# A nanobody against Comamonas 3-oxoadipate enol-lactonase

The target, 3-oxoadipate enol-lactonase: MPTVHLNQNHIHYAFDETAGADKPVLVLSNSLGTSMSMWEPQRPLFAHYRVLRYDTRGHGGSSSDPGPYTMAQLGQDVIALMDHLGIAKAHFCGLSMGGMVGIHLAIHAADRFDKLVLANTNAHTASPQFWQARITTLRSEGGIANIADGVMARFFSPEFTLLHSDTVARFKADMLATSLAGYTACCAAIRDMDFRAGLPNIANPVLVIVGNKDQAAPPEHGQFIANQVQSGAVLALDAAHISNVEAADAFSQAVQRFLG

The starting nanobody (VHH): EVQLVESGGGVVQPGRSLRLSCAASGFTISRKIIHWVRQAPGKGLEWIGNIFFGGITDYNPSLKSLVTISRDDSTNTLYLQMNSLRAEDTAIYYCARNLLVGGDGSVGGGFWGKGTLVTVSS

Predicted structure:
């Protein structure tokens, strides 16, 4: 699996070009505490787009330098990866933290992107105190294990967890394997972000996907984003936070219909 | 200022067809998701369907064979075509921008027009 060196950082990525050189590039950007493997249910999209997946800074096979991180740094990792691969312009699909990265990119690097899908995400962190308390908990004995079960309970509905316990176990294992320093540094990026003032400047076409059962990024937060951007739409799926997995077919279909 | 203005309602005989209009101002209708919703007397809100930018439509499965949603971008206007009207189609019909539609058909939020009344009566 290829890795690119970006200054003092390494980004682990996979670029599937089997769709053909004439197809658009689609960048997939991950939720906090996941790896690029979260997008495996989106393989039907790989017939239509050249798909670029990467492990977010602090996660998976990417470098885990000490934080705190910012959304600007996480967004610059995408730009540097695209530059390394000679990709001038791409579609973008980000979920949760990856959606926040997408908002940053649509404000500050709009010319590098065509259409954006922003899933299960927020433009503003209403309670920085919650994220600071999470950082404190992560630094205590036990680290990520202190929060993993609570995070899984927000990632997936109780119904999905009952029927697909093996999938939930894989997500929990990926979260537990994440660098404590990297996870904590990303929490700081989420704690500090507020993109509300920049949303009206986003001219790119945007599809916002929300989960009807999402308690981490409630549907109203996605509706707000869709209403503030110039060409925004919102679509609700019957899912909790990780809607690309819990409602995989509906998610993939919505993305393909939007991107064309 | 953002406005949605429904028109084309009135009294119509059972079995007839009717086309409702929703004129949008203050924004470009093709750059938002616009919905049709109705409320029959004494009933809750019932989502009819929507149109995405790009012209893709989606419908309430129970109404799919009875209605057609279309859009004219040159006049910034949304349409609802209703066929073979029945007394139970008597309702106030609304258009709404960027509405949340739940898995149970419930609706929330959005920016709404004032509605237009359709009465299906012999």
């Amino acid at each position: 699996m290829p890795t690119v060196h970006l200054n003092q950082n390494h980004i682990h990525y996979a670029f599937d070009e089997t769709a053909g050189a004439d197809k658009p590039v689609l960048v997939l950007s991950n939720s906090l505490g996941t790896s690029m493997s979260m997008w495996e249910p989106q393989r039907p999209l790989f017939a239509h787009y050249r798909v670029l997946r990467y492990d977010t800074r602090g996660h998976g096979g990417s470098s885990s330098d000490p934080g705190p991180y910012t959304m600007a740094q996480l967004g610059q990792d995408v730009i540097a990866l695209m530059d390394h691969l000679g990709i001038a312009k791409a579609h973008f699909c980000g979920l949760s933290m990856g959606g926040m990265v997408g908002i940053h990119l649509a404000i500050h690097a709009a010319d590098r992107f065509d259409k954006l899908v922003l899933a299960n995400t927020n433009a503003h962190t209403a309670s920085p105190q919650f994220w600071q308390a999470r950082i404190t908990t992560l630094r205590s004995e036990g680290g990520i294990a202190n929060i993993a079960d609570g995070v899984m309970a927000r990632f997936f509905s109780p119904e999905f967890t009952l029927l697909h316990s093996d999938t939930v176990a894989r997500f929990k294992a990926d979260m537990l394997a994440t660098s404590l320093a990297g996870y904590t540094a990303c929490c700081a990026a989420i704690r500090d972000m507020d993109f509300r003032a920049g949303l009206p400047n986003i001219a790119n076409p945007v599809l916002v996907i929300v989960g009807n059962k999402d308690q981490a990024a409630p549907p109203e937060h996605g509706q707000f984003i869709a209403n503030q951007v110039q060409s925004g739409a919102v679509l609700a799926l019957d899912a909790a936070h990780i809607s690309n997995v819990e409602a995989a077919d509906a998610f993939s279909q919505a993305v393909q219909r939007f991107l064309g | 200022e953002v406005q949605l203005v429904e028109s084309g309602g009135g009294v119509v005989q059972p079995g007839r067809s009717l086309r409702l209009s929703c004129a949008a101002s203050g924004f470009t209708i093709s750059r938002k998701i616009i919905h049709w919703v109705r409320q029959a007397p004494g009933k809750g809100l019932e989502w009819i369907g929507n149109i995405f930018f790009g012209g893709i439509t989606d419908y309430n499965p129970s109404l799919k064979s009875l209605v057609t949603i279309s859009r004219d971008d040159s006049t910034n206007t949304l349409y609802l075509q209703m066929n073979s009207l029945r007394a139970e189609d008597t309702a106030i019909y609304y258009c709404a921008r960027n509405l949340l539609v739940g898995g149970d058909g419930s609706v929330g939020g959005g920016f709404w027009g004032k509605g237009t009344l359709v009465t299906v009566s012999s």

The site on the target combines a helix carrying P219, Q223, A226 and N227, a strand running from S231 to A236, and another helix carrying R257 and F258. The nanobody's CDR3 lies against the first helix and the strand, CDR1 meets A226 and A233, and CDR2 reaches from the strand to the second helix. Numbering is sequential along each chain and follows no antibody scheme.

All structures and effects on binding here are computed, not measured. Each round alters the working design, meaning the best-ranked variant so far.

## CDR3 at the Q223 helix, and the neighbouring loops

Round 1 pairs N98I with G110S, and predicted binding is reduced. The binder's N98 hydrogen bonds to target N227, makes a backbone hydrogen bond to Q223 and rests against V234, while G110 only grazes Q223. Isoleucine has no polar side chain to offer, but the variant gives no reliable pose, and neither substitution can be blamed alone.

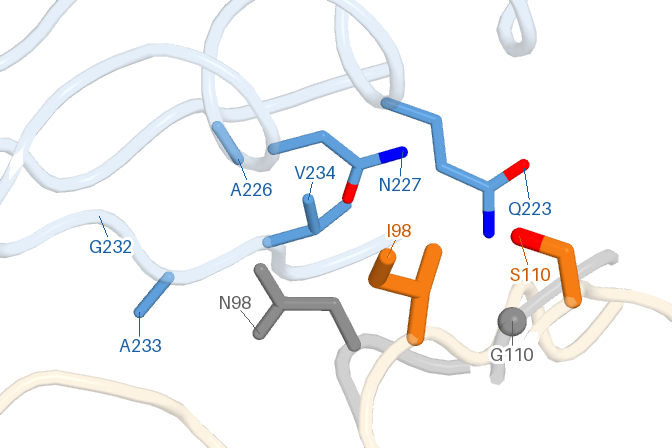
N98I and G110S near target Q223, N227 and V234, with old side chains gray, new ones orange and target residues blue. Each close-up shows one of several predicted models, with close polar atoms joined by dashes; some don't hold up in repeat predictions, and the text doesn't count them.

Round 2 combines I56W and L100E, which ranks worse. The binder's I56 lies against target R257, and L100 covers P219, Q223 and V234. A carboxylate may be unwelcome on that partly nonpolar patch near target E220, though the bulky tryptophan could also be responsible. The new contacts are uncertain.

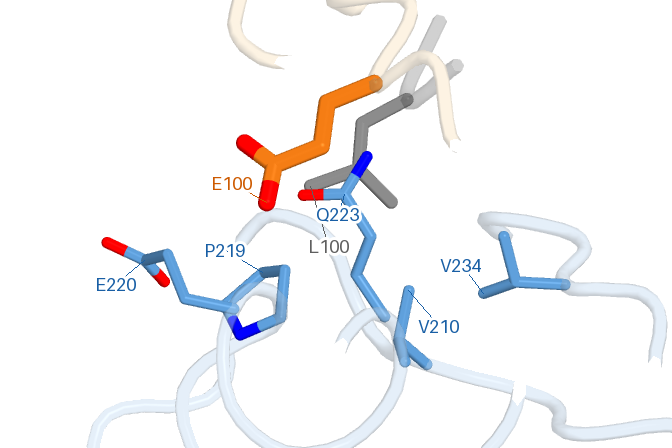
L100E, overlaid on the earlier pose, beside target P219, E220 and V234.

In round 3, N98T scores below the working design. Threonine is polar, but it branches early and has less reach than asparagine, so it may miss target N227. Without a dependable pose, that remains an inference.

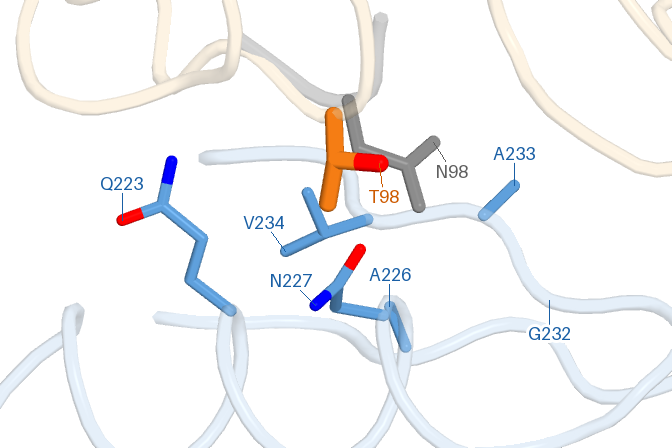
N98T beside target Q223, A226 and N227.

Round 4 tries N98F, and predicted binding falls. A phenyl ring cannot replace the amide's hydrogen bonding and may be too large for the space between target N227 and V234. The model cannot place this variant with confidence.

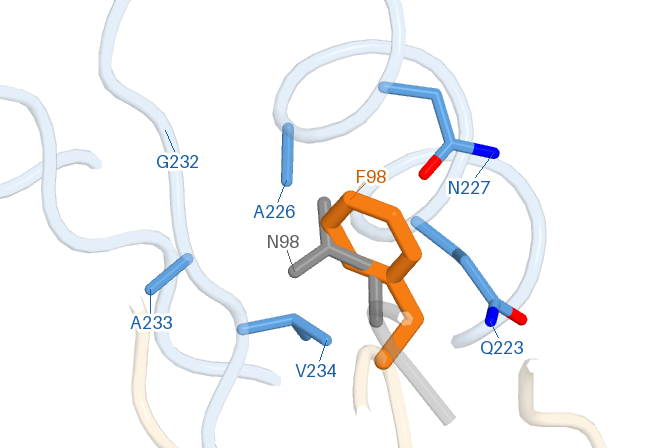
N98F among target N227, G232 and V234.

F53I and N98S, together in round 5, rank worse. The binder's F53 ordinarily sits against target A233 and F258, so this variant gives up an aromatic contact while also shortening residue 98. Either could matter, and no trustworthy pose separates them.

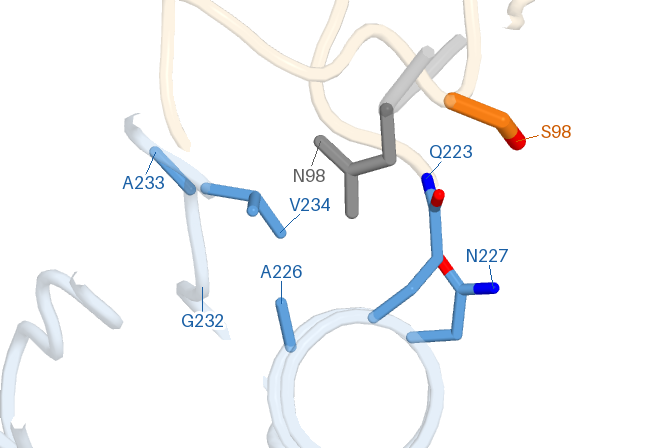
N98S near target Q223, N227 and V234.

Round 6 brings R31K with N98G and scores below the working design. The binder's R31 only brushes target S231 and G232, which makes the removal of the N98 side chain the likelier cause, although the variant's placement is unresolved.

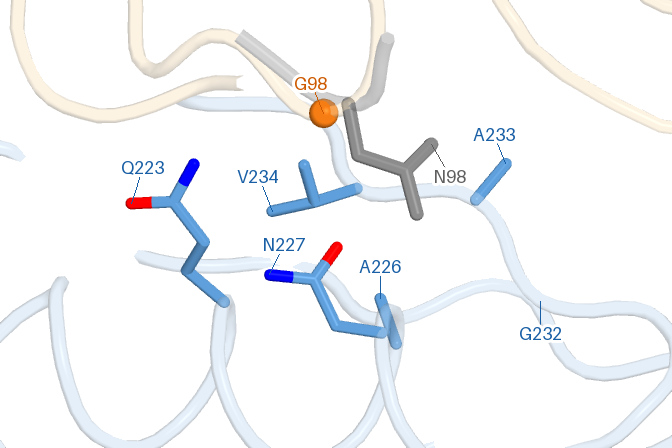
N98G facing target Q223, A226 and N227.

With L100N in round 7, predicted binding is reduced. Asparagine is close to leucine in shape but much more polar, so it probably covers target P219 and V234 poorly. No clear binding mode emerges to confirm this.

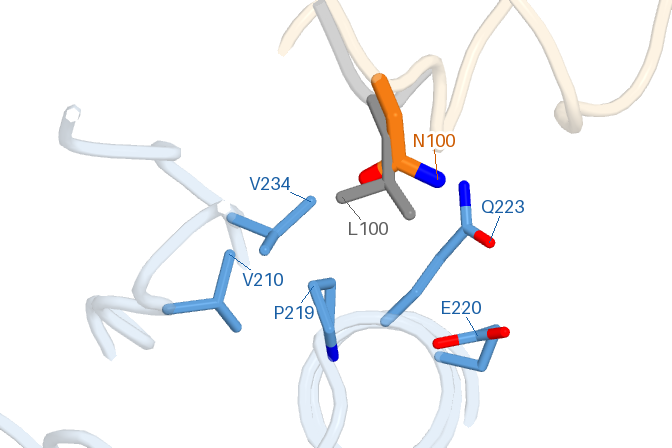
L100N, overlaid on the earlier pose, near target P219, Q223 and V234.

Round 8 makes I33W in CDR1, and it ranks worse. The isoleucine rests on target A233, whose small side chain lets the binder approach the strand closely. Tryptophan may simply not fit, though its position cannot be modelled reliably.

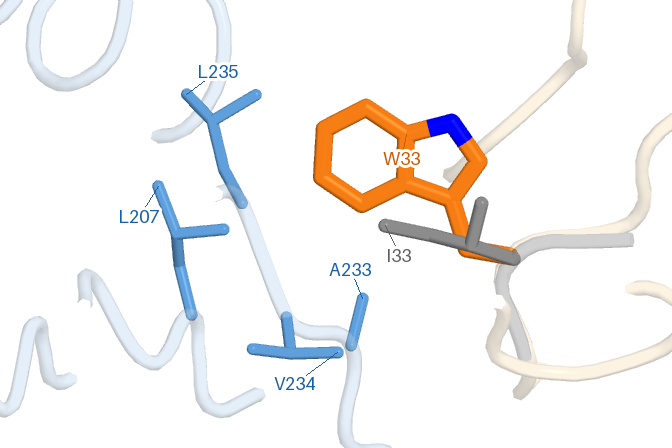
I33W beside target L207, A233 and L235.

In round 9, L100Y with G109L scores below the working design. Both add bulk near target Q223, which L100 contacts and G109 just skims. Crowding or lost loop flexibility is plausible, but the pose is uncertain and the two effects cannot be separated.

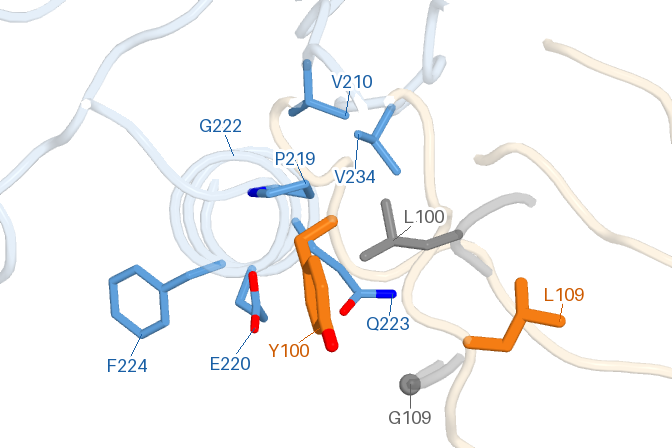
L100Y and G109L, overlaid on the earlier pose, around target P219, Q223 and V234.

Round 10 tests N98D, and predicted binding is essentially unchanged. Aspartate keeps the backbone hydrogen bond to target Q223 but loses the N227 and V234 contacts, while the binder's L100 picks up target A236. Since aspartate nearly matches asparagine in outline, a small, planar polar group may matter more here than the particular bond to N227. The working design keeps N98.

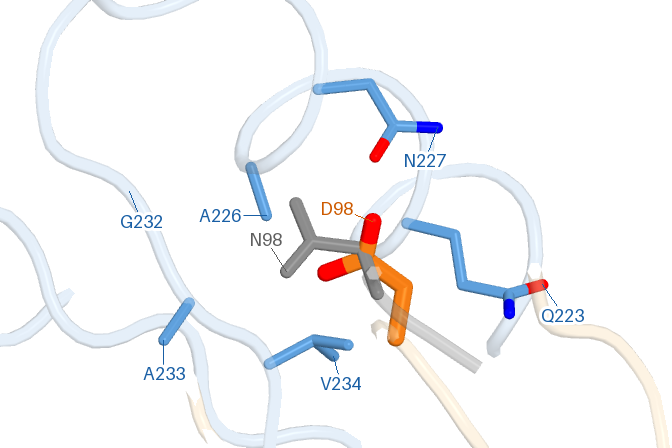
N98D next to target Q223, N227 and V234.

K32L and N98S make up round 11, which ranks worse. The binder's K32 donates a hydrogen bond to the backbone of target A226, something a leucine side chain cannot do. Serine may again suit position 98 poorly, but it is never tested alone, and no convincing pose results. The working design is still the starting sequence.

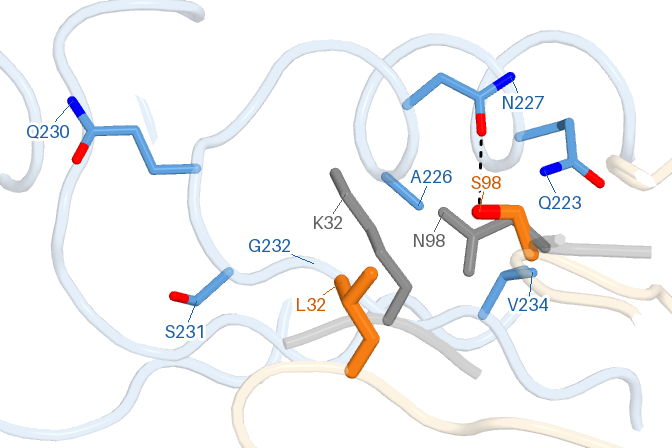
K32L and N98S near target A226, N227 and G232.

## CDR2 between the strand and the R257 helix

Round 12 introduces F52W, and predicted binding is improved. Phenylalanine touches only target L235, whereas tryptophan spans L207, L235 and R257. The larger ring probably covers more of the nonpolar surface formed by the two leucines and the arginine's stem. W52 joins the working design.

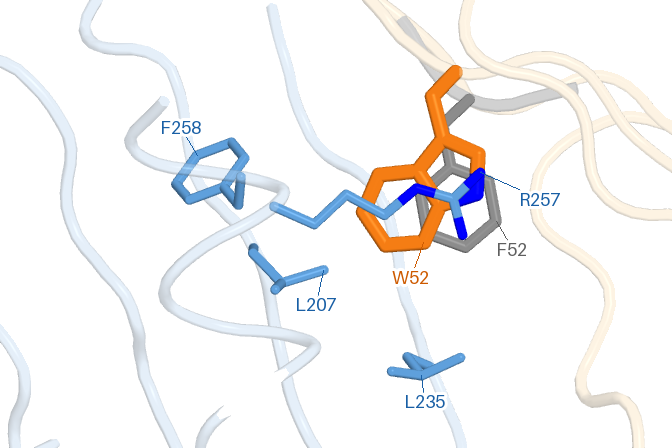
F52W among target L207, L235, R257 and F258.

## The rim near D238 and Q230

In round 13, G103T ranks about level with the working design. The CDR3 glycine scarcely reaches target N212. Threonine instead leans on D238, and the binder's R31 gains contact with target Q230. These peripheral contacts seem to add little, and G103 stays.

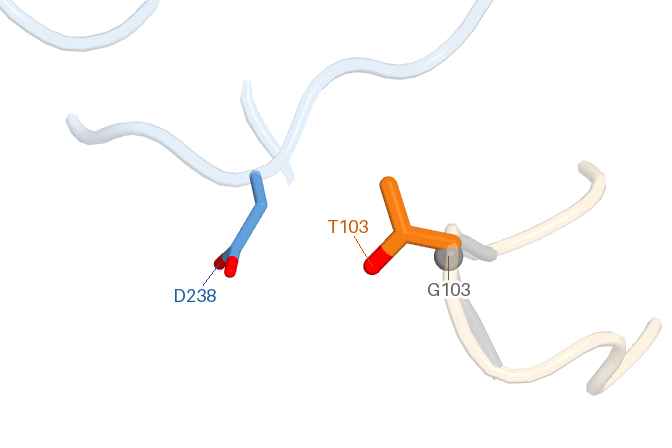
G103T beside target D238.

R31K, alone in round 14, leaves predicted binding about the same. In the current model, R31 touches and hydrogen bonds to target S231. Lysine lies against Q230 and S231 and pairs its backbone with that of G232. Elsewhere, the binder's K32 and N98 gain contacts with target N227, while W52 loses L235. The exchanges may cancel out, and R31 is retained.

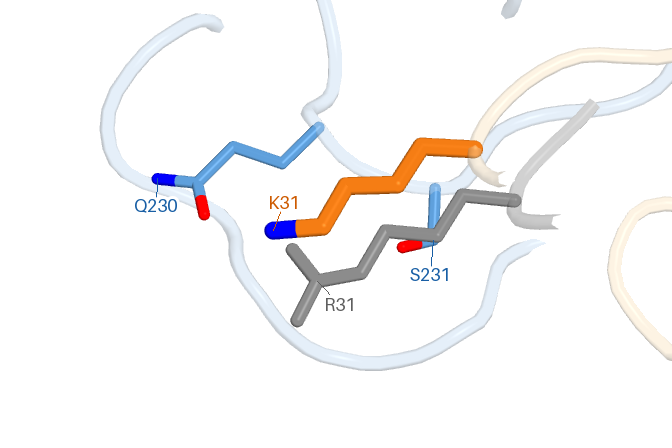
R31K next to target Q230 and S231.

## CDR1 along the strand, and CDR2 at R257

Round 15 combines K32H and I56S, and it scores far above the working design. K32, by now bonded to the backbone of target V229, gives way to a histidine that hydrogen bonds to the backbones of Q230 and G232. At position 56, serine replaces packing against target R257 with a hydrogen bond to it. The binder's R31 and G108 also gain backbone hydrogen bonds, to target S231 and Q223 respectively.

Histidine presents its polar atoms on a more rigid frame than lysine, and a hydroxyl suits arginine's charged tip. Either could explain the gain, and neither is tested alone. Both are carried forward.

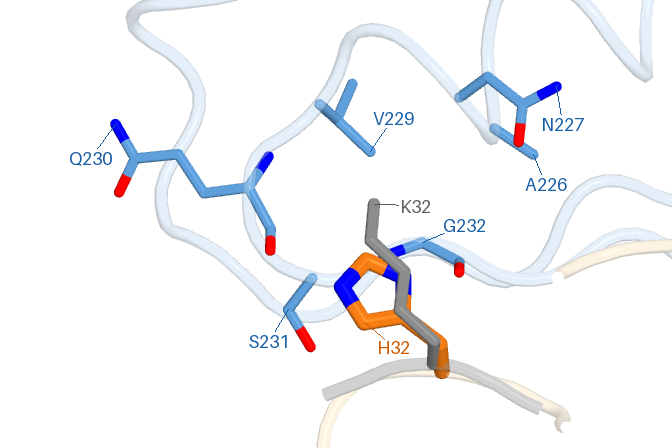
K32H beside target V229, Q230, S231 and G232.

## CDR3 over P219 and V234

Round 16 makes L100R, which ranks better. Arginine preserves leucine's contacts with target P219 and V234 and now hydrogen bonds to Q223. The binder's H32 also settles against target S231, while G108 loses its bond to Q223. Arginine's long aliphatic stem probably stands in for leucine while its tip adds a polar contact, a combination the short asparagine cannot provide. R100 is kept.

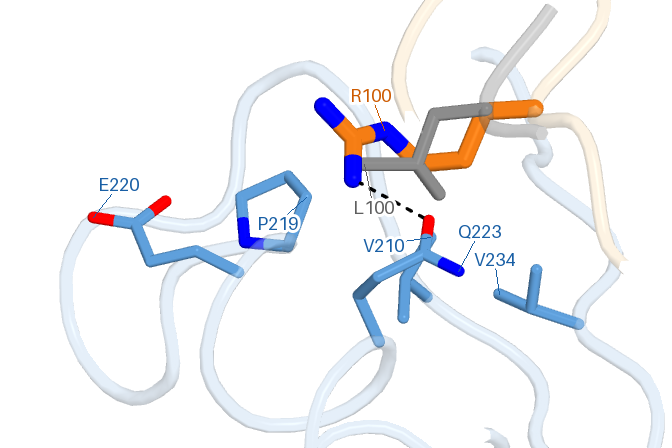
L100R near target P219, E220, Q223 and V234.

## The whole interface

The best design carries K32H, F52W, I56S and L100R. It ranks far better than the start, and its interface is predicted with confidence.

Its sequence: EVQLVESGGGVVQPGRSLRLSCAASGFTISRHIIHWVRQAPGKGLEWIGNIWFGGSTDYNPSLKSLVTISRDDSTNTLYLQMNSLRAEDTAIYYCARNLRVGGDGSVGGGFWGKGTLVTVSS

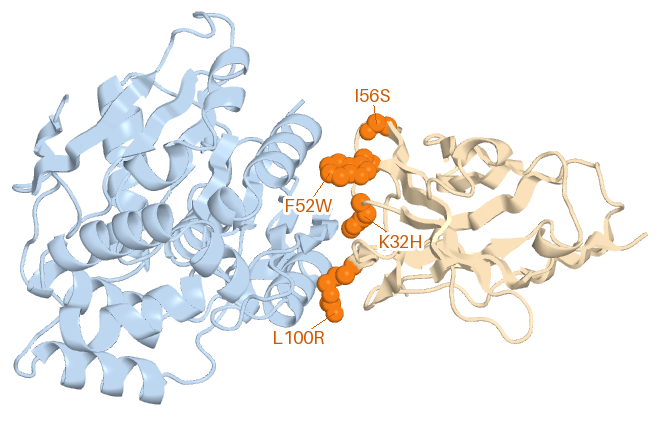
The final complex, with the target pale blue, the binder pale orange and side chains that differ from the start as orange spheres.

In CDR1, the predictions favor hydrogen bonds to the target's backbone from Q230 to G232, supplied by R31 and H32. Lysine does about as well at 31, and the evidence for H32 is shared with S56. Over target A233, position 33 fares better with compact isoleucine than with tryptophan.

In CDR2, they favor aromatic rings with polar groups alongside. In the final model, W52 lies against target R257 and F258, and F53 covers G232, A233 and F258. Target R257 also takes a hydrogen bond from the binder's S56 and a salt bridge from D58.

In CDR3, they favor asparagine or aspartate at 98, where the final N98 bonds to target Q223 and the backbone of A226. Position 100 does best with an aliphatic stretch over P219 and V234, ending in a group that can hydrogen bond to Q223. The predictions argue against threonine or phenylalanine at 98 and asparagine at 100. Isoleucine, serine and glycine at 98, and glutamate and tyrosine at 100, also look unfavorable, though each appears only alongside another substitution.